# Designing a minibinder for chloramphenicol acetyltransferase

A protein surface that mixes greasy side chains with charges, amides and exposed backbone poses a chemical problem: a binder has to cover the nonpolar parts while compensating any polar groups it strips of water. Here that surface belongs to chloramphenicol acetyltransferase from Notoacmeibacter sp., and the binder has 64 residues.

Target sequence, possibly one domain of the enzyme: MTDNPVTLIDPANWERAGQYRLFSTYAHPQYAITARIDVTRLLTVLKPAGIQPATACMYALGTAANVIPAFRHRLRADGMVAEFARADISSTVALPGGGFAFSEITYDPDFPRFAANCRKATQEAQAHAELKPNSGDLNRFIFLTCTPWTDFTALNNAWRGPDDCIPRIAWGRFTEDGNGRHSMAVSVEVHHALVDGEHVGRYFQEAQTALDAIKAPQAG

Starting binder: KKFDSNTELSPEEKERLMAMLRQYQMENYGDSKGITKDDLKEALQFYYGDDVEISDEFLDWLLS

Folding the sequences together gives this model.
Amino acid sequence: MTDNPVTLIDPANWERAGQYRLFSTYAHPQYAITARIDVTRLLTVLKPAGIQPATACMYALGTAANVIPAFRHRLRADGMVAEFARADISSTVALPGGGFAFSEITYDPDFPRFAANCRKATQEAQAHAELKPNSGDLNRFIFLTCTPWTDFTALNNAWRGPDDCIPRIAWGRFTEDGNGRHSMAVSVEVHHALVDGEHVGRYFQEAQTALDAIKAPQAG
Amino acid sequence: KKFDSNTELSPEEKERLMAMLRQYQMENYGDSKGITKDDLKEALQFYYGDDVEISDEFLDWLLS
Repeated sequence: MTDNPVTLIDPANWERAGQYRLFSTYAHPQYAITARIDVTRLLTVLKPAGIQPATACMYALGTAANVIPAFRHRLRADGMVAEFARADISSTVALPGGGFAFSEITYDPDFPRFAANCRKATQEAQAHAELKPNSGDLNRFIFLTCTPWTDFTALNNAWRGPDDCIPRIAWGRFTEDGNGRHSMAVSVEVHHALVDGEHVGRYFQEAQTALDAIKAPQAG
Repeated sequence: KKFDSNTELSPEEKERLMAMLRQYQMENYGDSKGITKDDLKEALQFYYGDDVEISDEFLDWLLS
């Protein structure tokens, strides 16, 4: 576990002051974009080499949020904007007793260390054997989940209210086009006072790049 | 942790464990066909560690 310092941005002195003021007046300022990510290399190269596809997806989607500052911005009650140095991941893990638990993963740009953090978080979530609220400051997270049963074309998440600003990202069922190409839907749902459409466009590019940059393990 | 012929699960516990293991398969395989003993072993090792003891008899029982 490592420090996650916060830098404060005064919206009055922010290049996004206008967007902040406009969308802070909205009752439902959240919006979602769904697009596809190519997973051909993931499934045809990385998985046979021993990499778990779900872990790789969480890494890629988490990396994209970590390299784009807008995905690490949060609204504060005092009217300031917080920028977290790191976005950690809150995900869901199925429980043997039924239902799910939250798994809290520390982000690490080193894929092997990130993968170890995923396994640790899964084991800790299993040990609770029940659904518990996330720990600590929720604003340090992005919310990330897999809905593997659906090749969705659109997805909207539940939001607690207009001040709820934690990005919600989901990936769907892996599908094949019959020509050996594989893809998945990814939904990115964000708060418009903090995140513009161009940030989401970059997010998809960064996620694809991060996924493709994962190295296959060397043979023994 | 150990999963062998002495492991006792109620029918409800067995069904829930299988649901968790099937969800793992869906998240990691994509174009799933039926679930195999190797699939179950992989999922159990993911959740409980690479060194978890898993007997073939337990895997047969899960699929029964």

All structures and binding outcomes here are computed, and none has been measured. Each variant makes its swaps in the best design so far, beginning with a binder that cannot be placed on the target with confidence.

## 1. Asn28 to Ser, Tyr29 to Lys

If Asn28 to Ser and Tyr29 to Lys are introduced, the predicted verdict for binding is impairment. These swaps in the binder's first helix shorten a polar side chain and trade a ring for a charge. Neither design docks convincingly, so contacts cannot explain the result. The starting design stays.

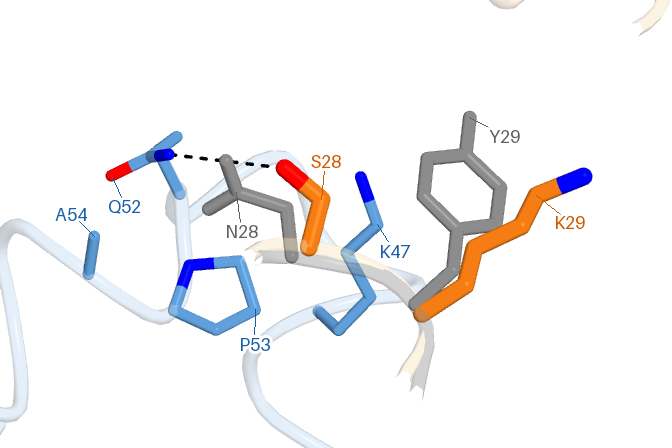
Asn28 to Ser and Tyr29 to Lys, with old side chains gray, new ones orange, and target Lys47, Gln52, Pro53 and Ala54 blue. Dashes in these pictures mark polar contacts in a single prediction; the description keeps to bonds found in a majority of the models.

## 2. Glu27 to Met, Phe46 to Trp

There is reason to expect that Glu27 to Met with Phe46 to Trp makes binding stronger. A credible binding mode now appears. The binder's Met27, in helix 1, rests against target Cys146 and Pro148, while its Trp46, in helix 2, lies against target Gln52 and Thr122.

Methionine plausibly suits that nonpolar patch better than a carboxylate, which is costly to take out of water, and tryptophan offers a broader ring than phenylalanine. Their contributions cannot be separated, and both carry forward.

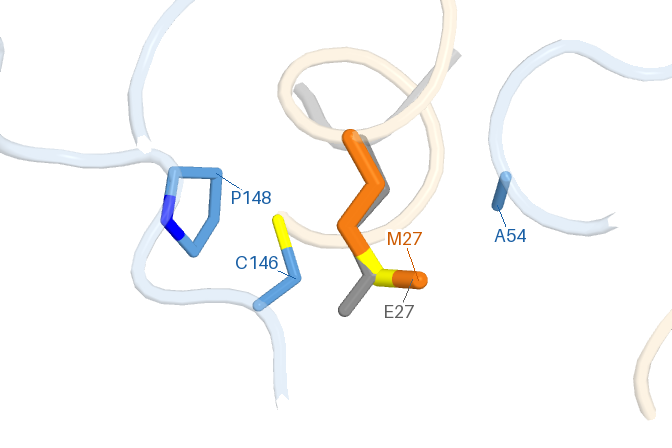
Glu27 to Met beside target Ala54, Cys146 and Pro148.

## 3. Glu42 to Ala, Tyr48 to His

The Glu42 to Ala, Tyr48 to His mutant honestly looks like a step backward in the prediction. In helix 2, Glu42 forms a salt bridge with target Lys47, and Tyr48 grazes target Pro96, Gln123 and Gln126. With the charge gone and the ring smaller, the binder's placement becomes uncertain. Either swap could be responsible, and both are dropped.

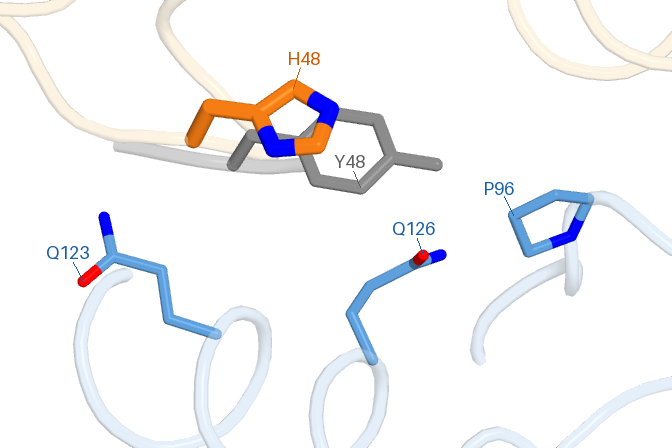
Tyr48 to His with target Pro96, Gln123 and Gln126.

## 4. Met20 to Asp, Glu42 to Tyr, Tyr47 to Leu

The predicted affinity conferred by Met20 to Asp, Glu42 to Tyr and Tyr47 to Leu trails far behind that of the best design so far. Before the swaps, Met20 nestles against target Ala94, Leu95 and Pro96, Glu42 pairs with target Lys47, and Tyr47 leans on target Val93 and Gln126. Afterward, no reliable complex emerges.

Aspartate seems a poor match for a nonpolar stretch, but a salt bridge and a contacting ring are removed too, so the cause is unresolved. None of the swaps is kept.

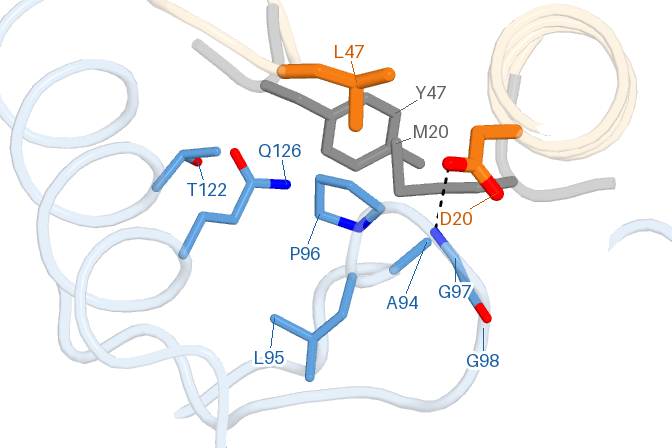
Tyr47 to Leu and Met20 to Asp with target Ala94 through Gly98, Thr122 and Gln126.

## 5. Leu17 to Ile

The computed affinity of the Leu17 to Ile variant, set against the best design so far, comes out about even. Leucine in helix 1 only brushes target Pro96, whereas isoleucine sits more firmly against it. The closer fit of this similarly greasy isomer apparently adds little, and Leu17 stays.

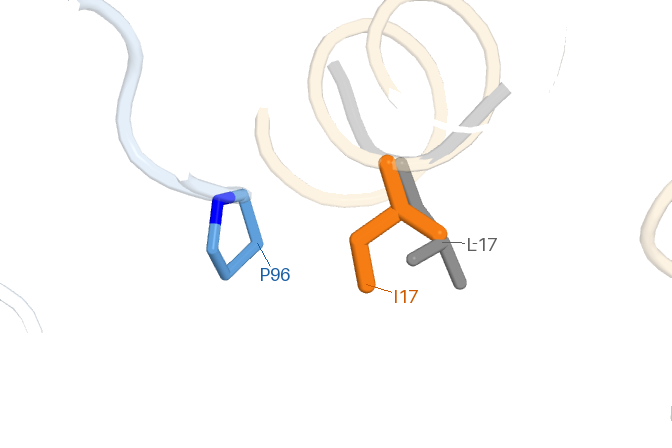
Leu17 to Ile beside target Pro96.

## 6. Tyr47 to Val, Tyr48 to Arg

If Tyr47 to Val and Tyr48 to Arg are introduced, the modelled verdict is severe impairment. Tyr47's packing against target Val93 and Gln126, and Tyr48's light contacts nearby, give way to an uncertain placement. Valine has little reach and favors helices less, while arginine replaces a ring with a flexible cation. This suggests that at least one ring matters, and both tyrosines stay.

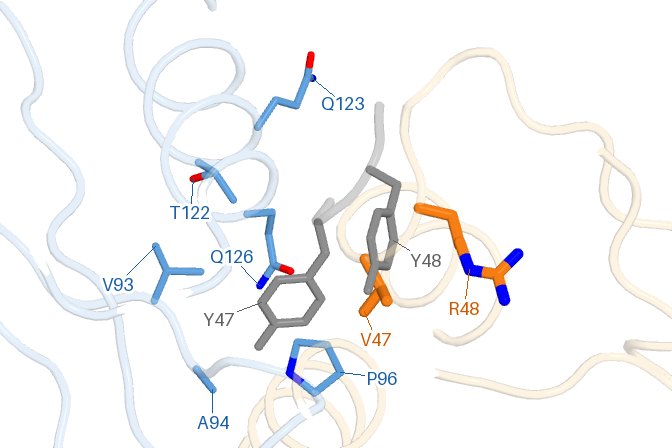
Tyr47 to Val and Tyr48 to Arg, laid onto the earlier design's pose, near target Val93, Pro96, Gln123 and Gln126.

## 7. Leu17 to Glu

There is reason to expect that Leu17 to Glu makes binding weaker. Leucine only skims target Pro96, yet with glutamate the binder no longer docks dependably. Since isoleucine is tolerated, this position probably prefers nonpolar chemistry, whether for the target's proline or the binder's own fold. The swap is discarded.

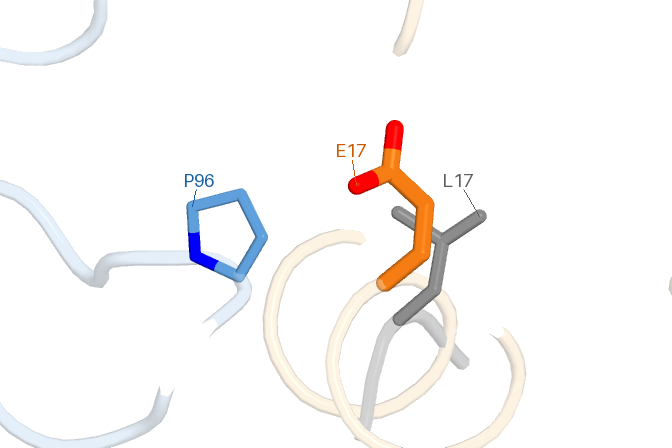
Leu17 to Glu beside target Pro96.

## 8. Met26 to Trp

Honestly, the Met26 to Trp mutant looks like a step backward in the model. Met26, in helix 1, fits against target Pro148, and its replacement leaves the complex poorly defined. A rigid indole may be too bulky where a flexible chain can adapt. Met26 remains.

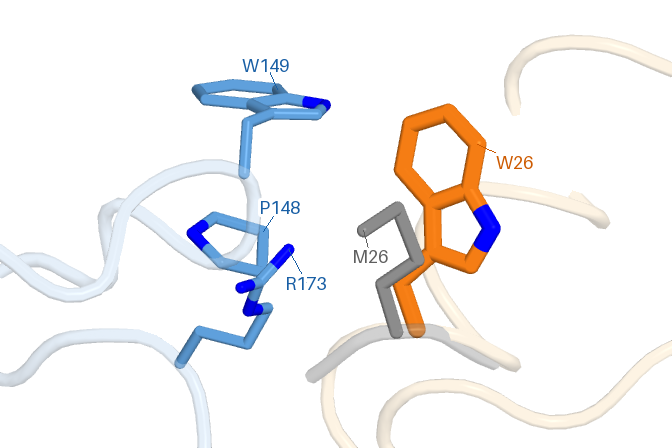
Met26 to Trp with target Pro148, Trp149 and Arg173.

## 9. Arg16 to Lys

The predicted affinity conferred by Arg16 to Lys exceeds that of the best design so far. Arginine in helix 1 lies against target Pro96 and Gly97. Lysine keeps the contact with that glycine and hydrogen-bonds to its backbone. Elsewhere, binder Asn28 gains packing against target Gln52, and target Arg119 gains contact with binder Trp46 and a hydrogen bond with the backbone of binder Gln45.

The charge is unchanged, so a smaller side chain may simply let the binder settle better, perhaps helped by the new bonds. Lys16 carries forward.

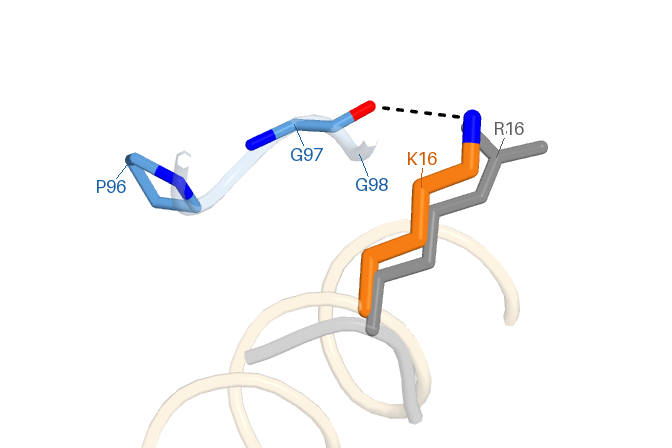
Arg16 to Lys beside target Pro96, Gly97 and Gly98.

## 10. Asp31 to Thr, Lys33 to Asp

The modelled affinity of the Asp31 to Thr, Lys33 to Asp variant, set against the best design so far, comes out ahead. Neither loop position touches the target consistently, before or after. However, binder Met26 now reaches target Arg173, and binder Trp46 reaches target Cys118. The effect is presumably indirect, perhaps through loop shape or charge distribution. Both swaps are kept.

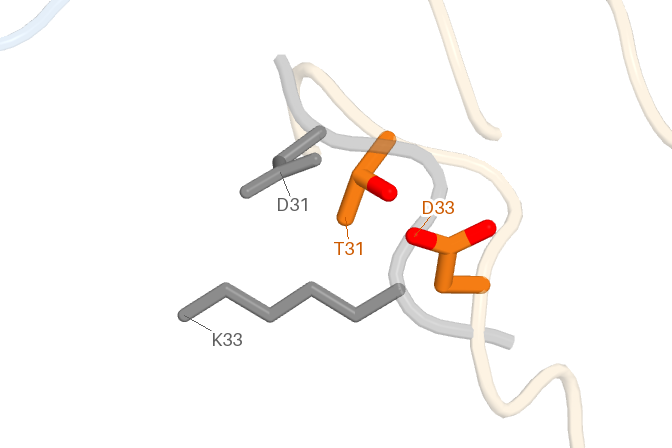
Asp31 to Thr and Lys33 to Asp, with no target residue close enough to draw.

## 11. Gln45 to Met

If Gln45 to Met is introduced, the predicted verdict is essentially no change. Glutamine in helix 2 now only grazes target Arg119 and Gln123, and methionine grazes just the latter. There seems little here for a nonpolar chain to bury, and Gln45 stays.

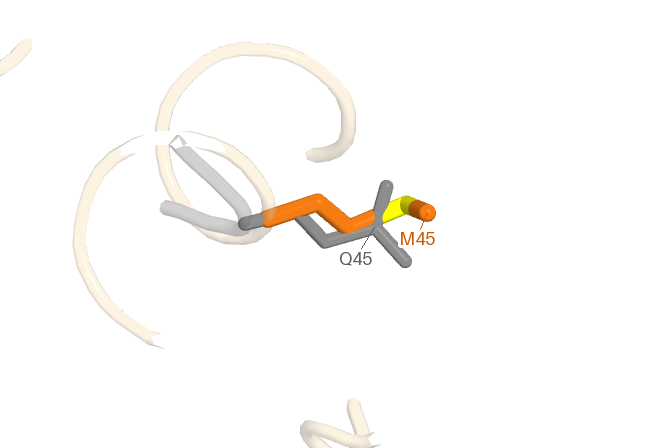
Gln45 to Met, with no target residue near enough to show.

## 12. Glu13 to Ala, Tyr24 to Phe

There is reason to expect that Glu13 to Ala with Tyr24 to Phe weakens binding. Both lie in helix 1, where position 13 brushes target Pro96 either way. Tyr24 hydrogen-bonds to target Gln52, but phenylalanine, lacking the hydroxyl, only rests against it. Binder Met27 gains contact with target Ala54. The lost bond is a plausible cause, although the alanine could contribute, and neither swap is kept.

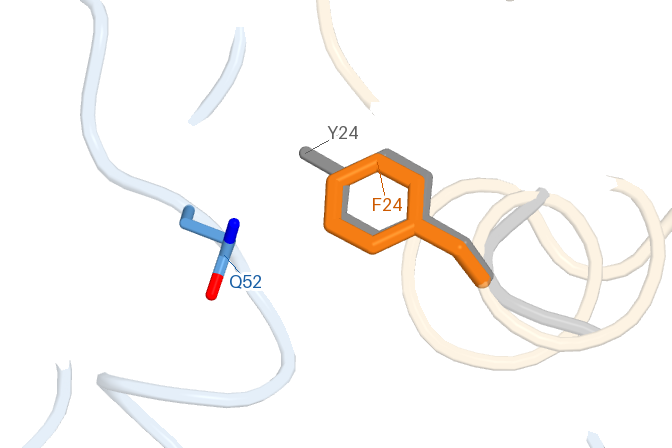
Tyr24 to Phe beside target Gln52.

## 13. Lys16 to Ser, Met20 to Ile, Asn28 to Leu

The mutant combining Lys16 to Ser, Met20 to Ile and Asn28 to Leu looks, frankly, like a large step backward in the prediction. Beforehand, Lys16 bonds to target Gly97 and Met20 covers target Ala94 through Pro96. Asn28 lies against target Gln52 and Pro53, hydrogen-bonds to the backbone of target Ala54, and bonds through its own backbone to target Lys47.

The variant has no trustworthy placement. Serine is short, isoleucine branches near the backbone, and leucine's side chain cannot hydrogen-bond, so several anchors may fail together. All three swaps are dropped.

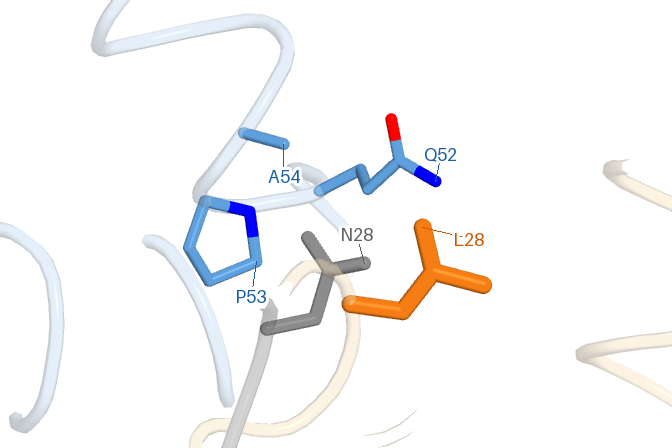
Asn28 to Leu, laid onto the earlier design's pose, with target Gln52, Pro53 and Ala54.

## 14. Leu17 to Val, Gln23 to Met

The computed affinity conferred by Leu17 to Val and Gln23 to Met trails that of the best design so far. Valine, like leucine, skims target Pro96. Gln23, in helix 1, rests on target Trp149, and methionine adds target Ala94 and Pro148. Binder Met27 and Tyr47 pick up target Ala54 and Thr122 respectively, while binder Met26 loses target Arg173. With mostly gains, the contacts do not readily explain the decline. Both swaps are left behind.

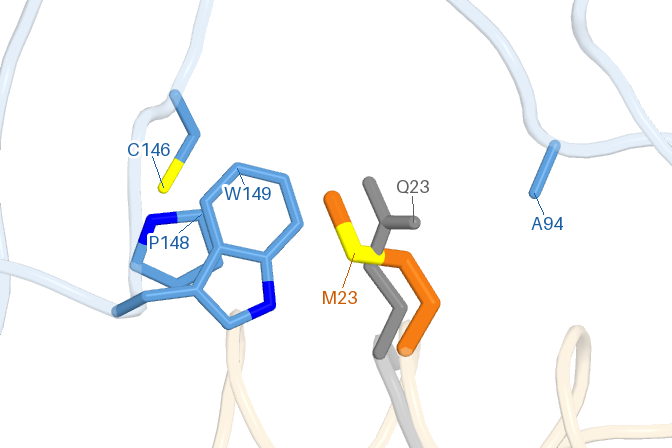
Gln23 to Met with target Ala94, Cys146, Pro148 and Trp149.

## 15. Lys16 to Ile, Tyr47 to His

The predicted affinity of the Lys16 to Ile, Tyr47 to His variant comes out behind the best design so far. Isoleucine touches target Gly97 without lysine's hydrogen bond. Histidine keeps contact with target Gln126 and hydrogen-bonds to it, but gives up target Val93. A salt bridge between binder Asp50 and target Arg119 also disappears. Lost nonpolar packing may matter, but no cause is isolated, and neither swap is adopted.

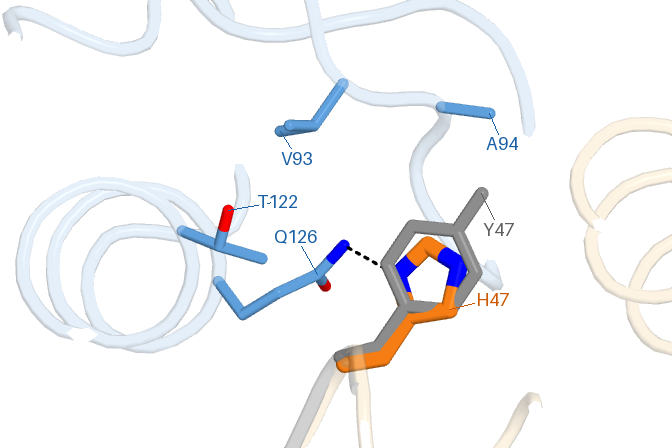
Tyr47 to His with target Val93, Ala94, Thr122 and Gln126.

## 16. Lys1 to Arg, Asp60 to Glu

If Lys1 to Arg and Asp60 to Glu are introduced, the expected verdict is no real change. Both preserve charge, at the binder's amino terminus and in helix 3, and neither position engages the target steadily in either form. The best design so far stands.

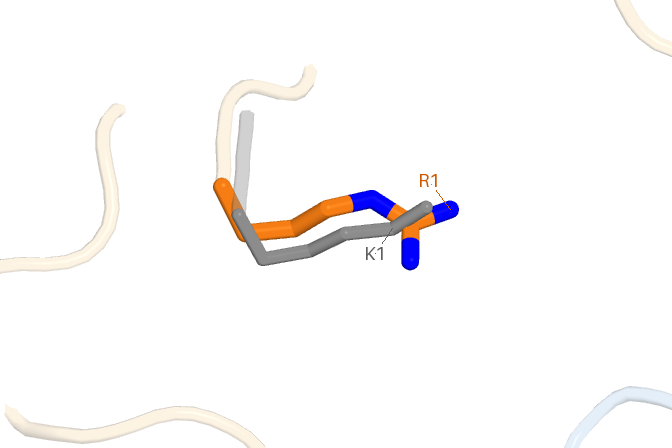
Lys1 to Arg, with no target residue within drawing range.

## 17. Lys16 to Leu, Gln25 to Lys, Ile54 to Val

There is reason to expect that Lys16 to Leu, Gln25 to Lys and Ile54 to Val together strengthen binding. Leucine still lies against target Gly97, without the hydrogen bond, which therefore seems dispensable. Binder positions 25, in helix 1, and 54, in a loop, make no lasting target contact before or after. Binder Trp46 loses target Cys118 and Arg119, and binder Asp50 loses its salt bridge to that arginine.

These contacts do not explain the gain. Leucine's liking for helices might help, but no swap can be credited alone. All three carry forward.

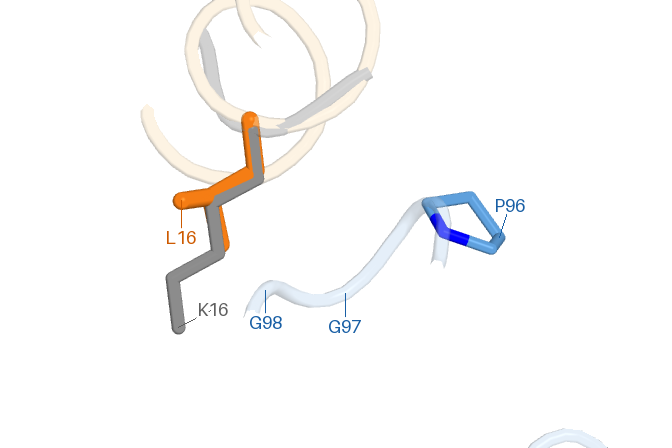
Lys16 to Leu beside target Pro96, Gly97 and Gly98.

## 18. Gly49 to Tyr

Honestly, the Gly49 to Tyr mutant looks like a major step backward in the model. Glycine, in the loop after helix 2, just brushes target Gln123. Tyrosine presses against target Arg119 and Gln123 and hydrogen-bonds to the arginine. Target Lys47 also gains a hydrogen bond with binder Tyr29 and a salt bridge with binder Glu42.

The added contacts cannot account for the decline. Possibly the loop needs backbone angles that only glycine adopts easily. Gly49 stays.

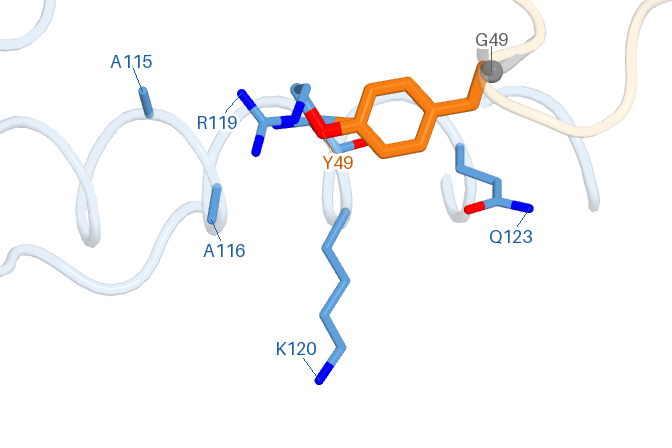
Gly49 to Tyr with target Ala115, Ala116, Arg119, Lys120 and Gln123.

## What this target wants

The overall best design is variant 17: KKFDSNTELSPEEKELLMAMLRQYKMMNYGTSDGITKDDLKEALQWYYGDDVEVSDEFLDWLLS

It is predicted to bind far better than the start, with a confidently modelled interface. It differs from the start in carrying Leu16, Lys25, Met27, Thr31, Asp33, Trp46 and Val54.

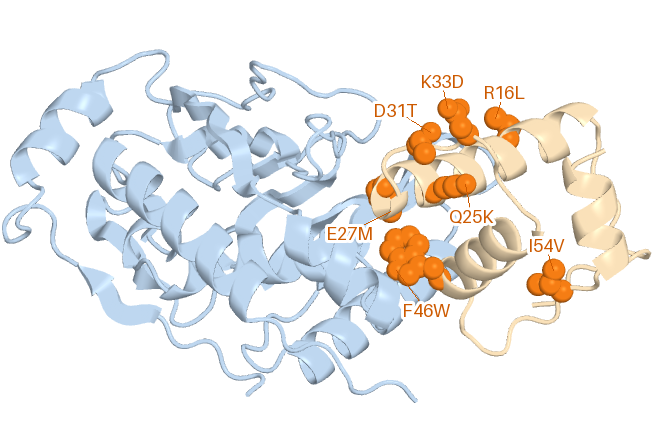
The final complex, with the target pale blue, the binder pale orange, and side chains that differ from the start as orange spheres.

Along the binder's first helix, the predictions favor flexible nonpolar side chains: Met20 against target Ala94 through Pro96, Met26 against target Pro148 and Arg173, and Met27 against target Cys146 and Pro148. Leu16 covers target Gly97, and position 17 accepts leucine or isoleucine.

Polar groups complement this packing. Binder Asn28 bonds to the backbone of target Ala54, the backbone of binder Gly30 bonds to target Arg173, and binder Gln23 rests on target Trp149.

Large rings supply the rest. In helix 2, Trp46 hydrogen-bonds to target Gln52 and contacts target Thr122, Tyr47 spans target Val93 and Gln126, and Tyr48 also meets target Gln126. Back in helix 1, Tyr29 leans on target Lys47.

The predictions disfavor glutamate at binder position 17, tryptophan at 26 and especially tyrosine at 49. They also disfavor the combinations tried that replace binder Met20, Tyr24, Asn28, Tyr47 or Tyr48, although individual blame there is uncertain. They give no reason to chase extra contacts for their own sake.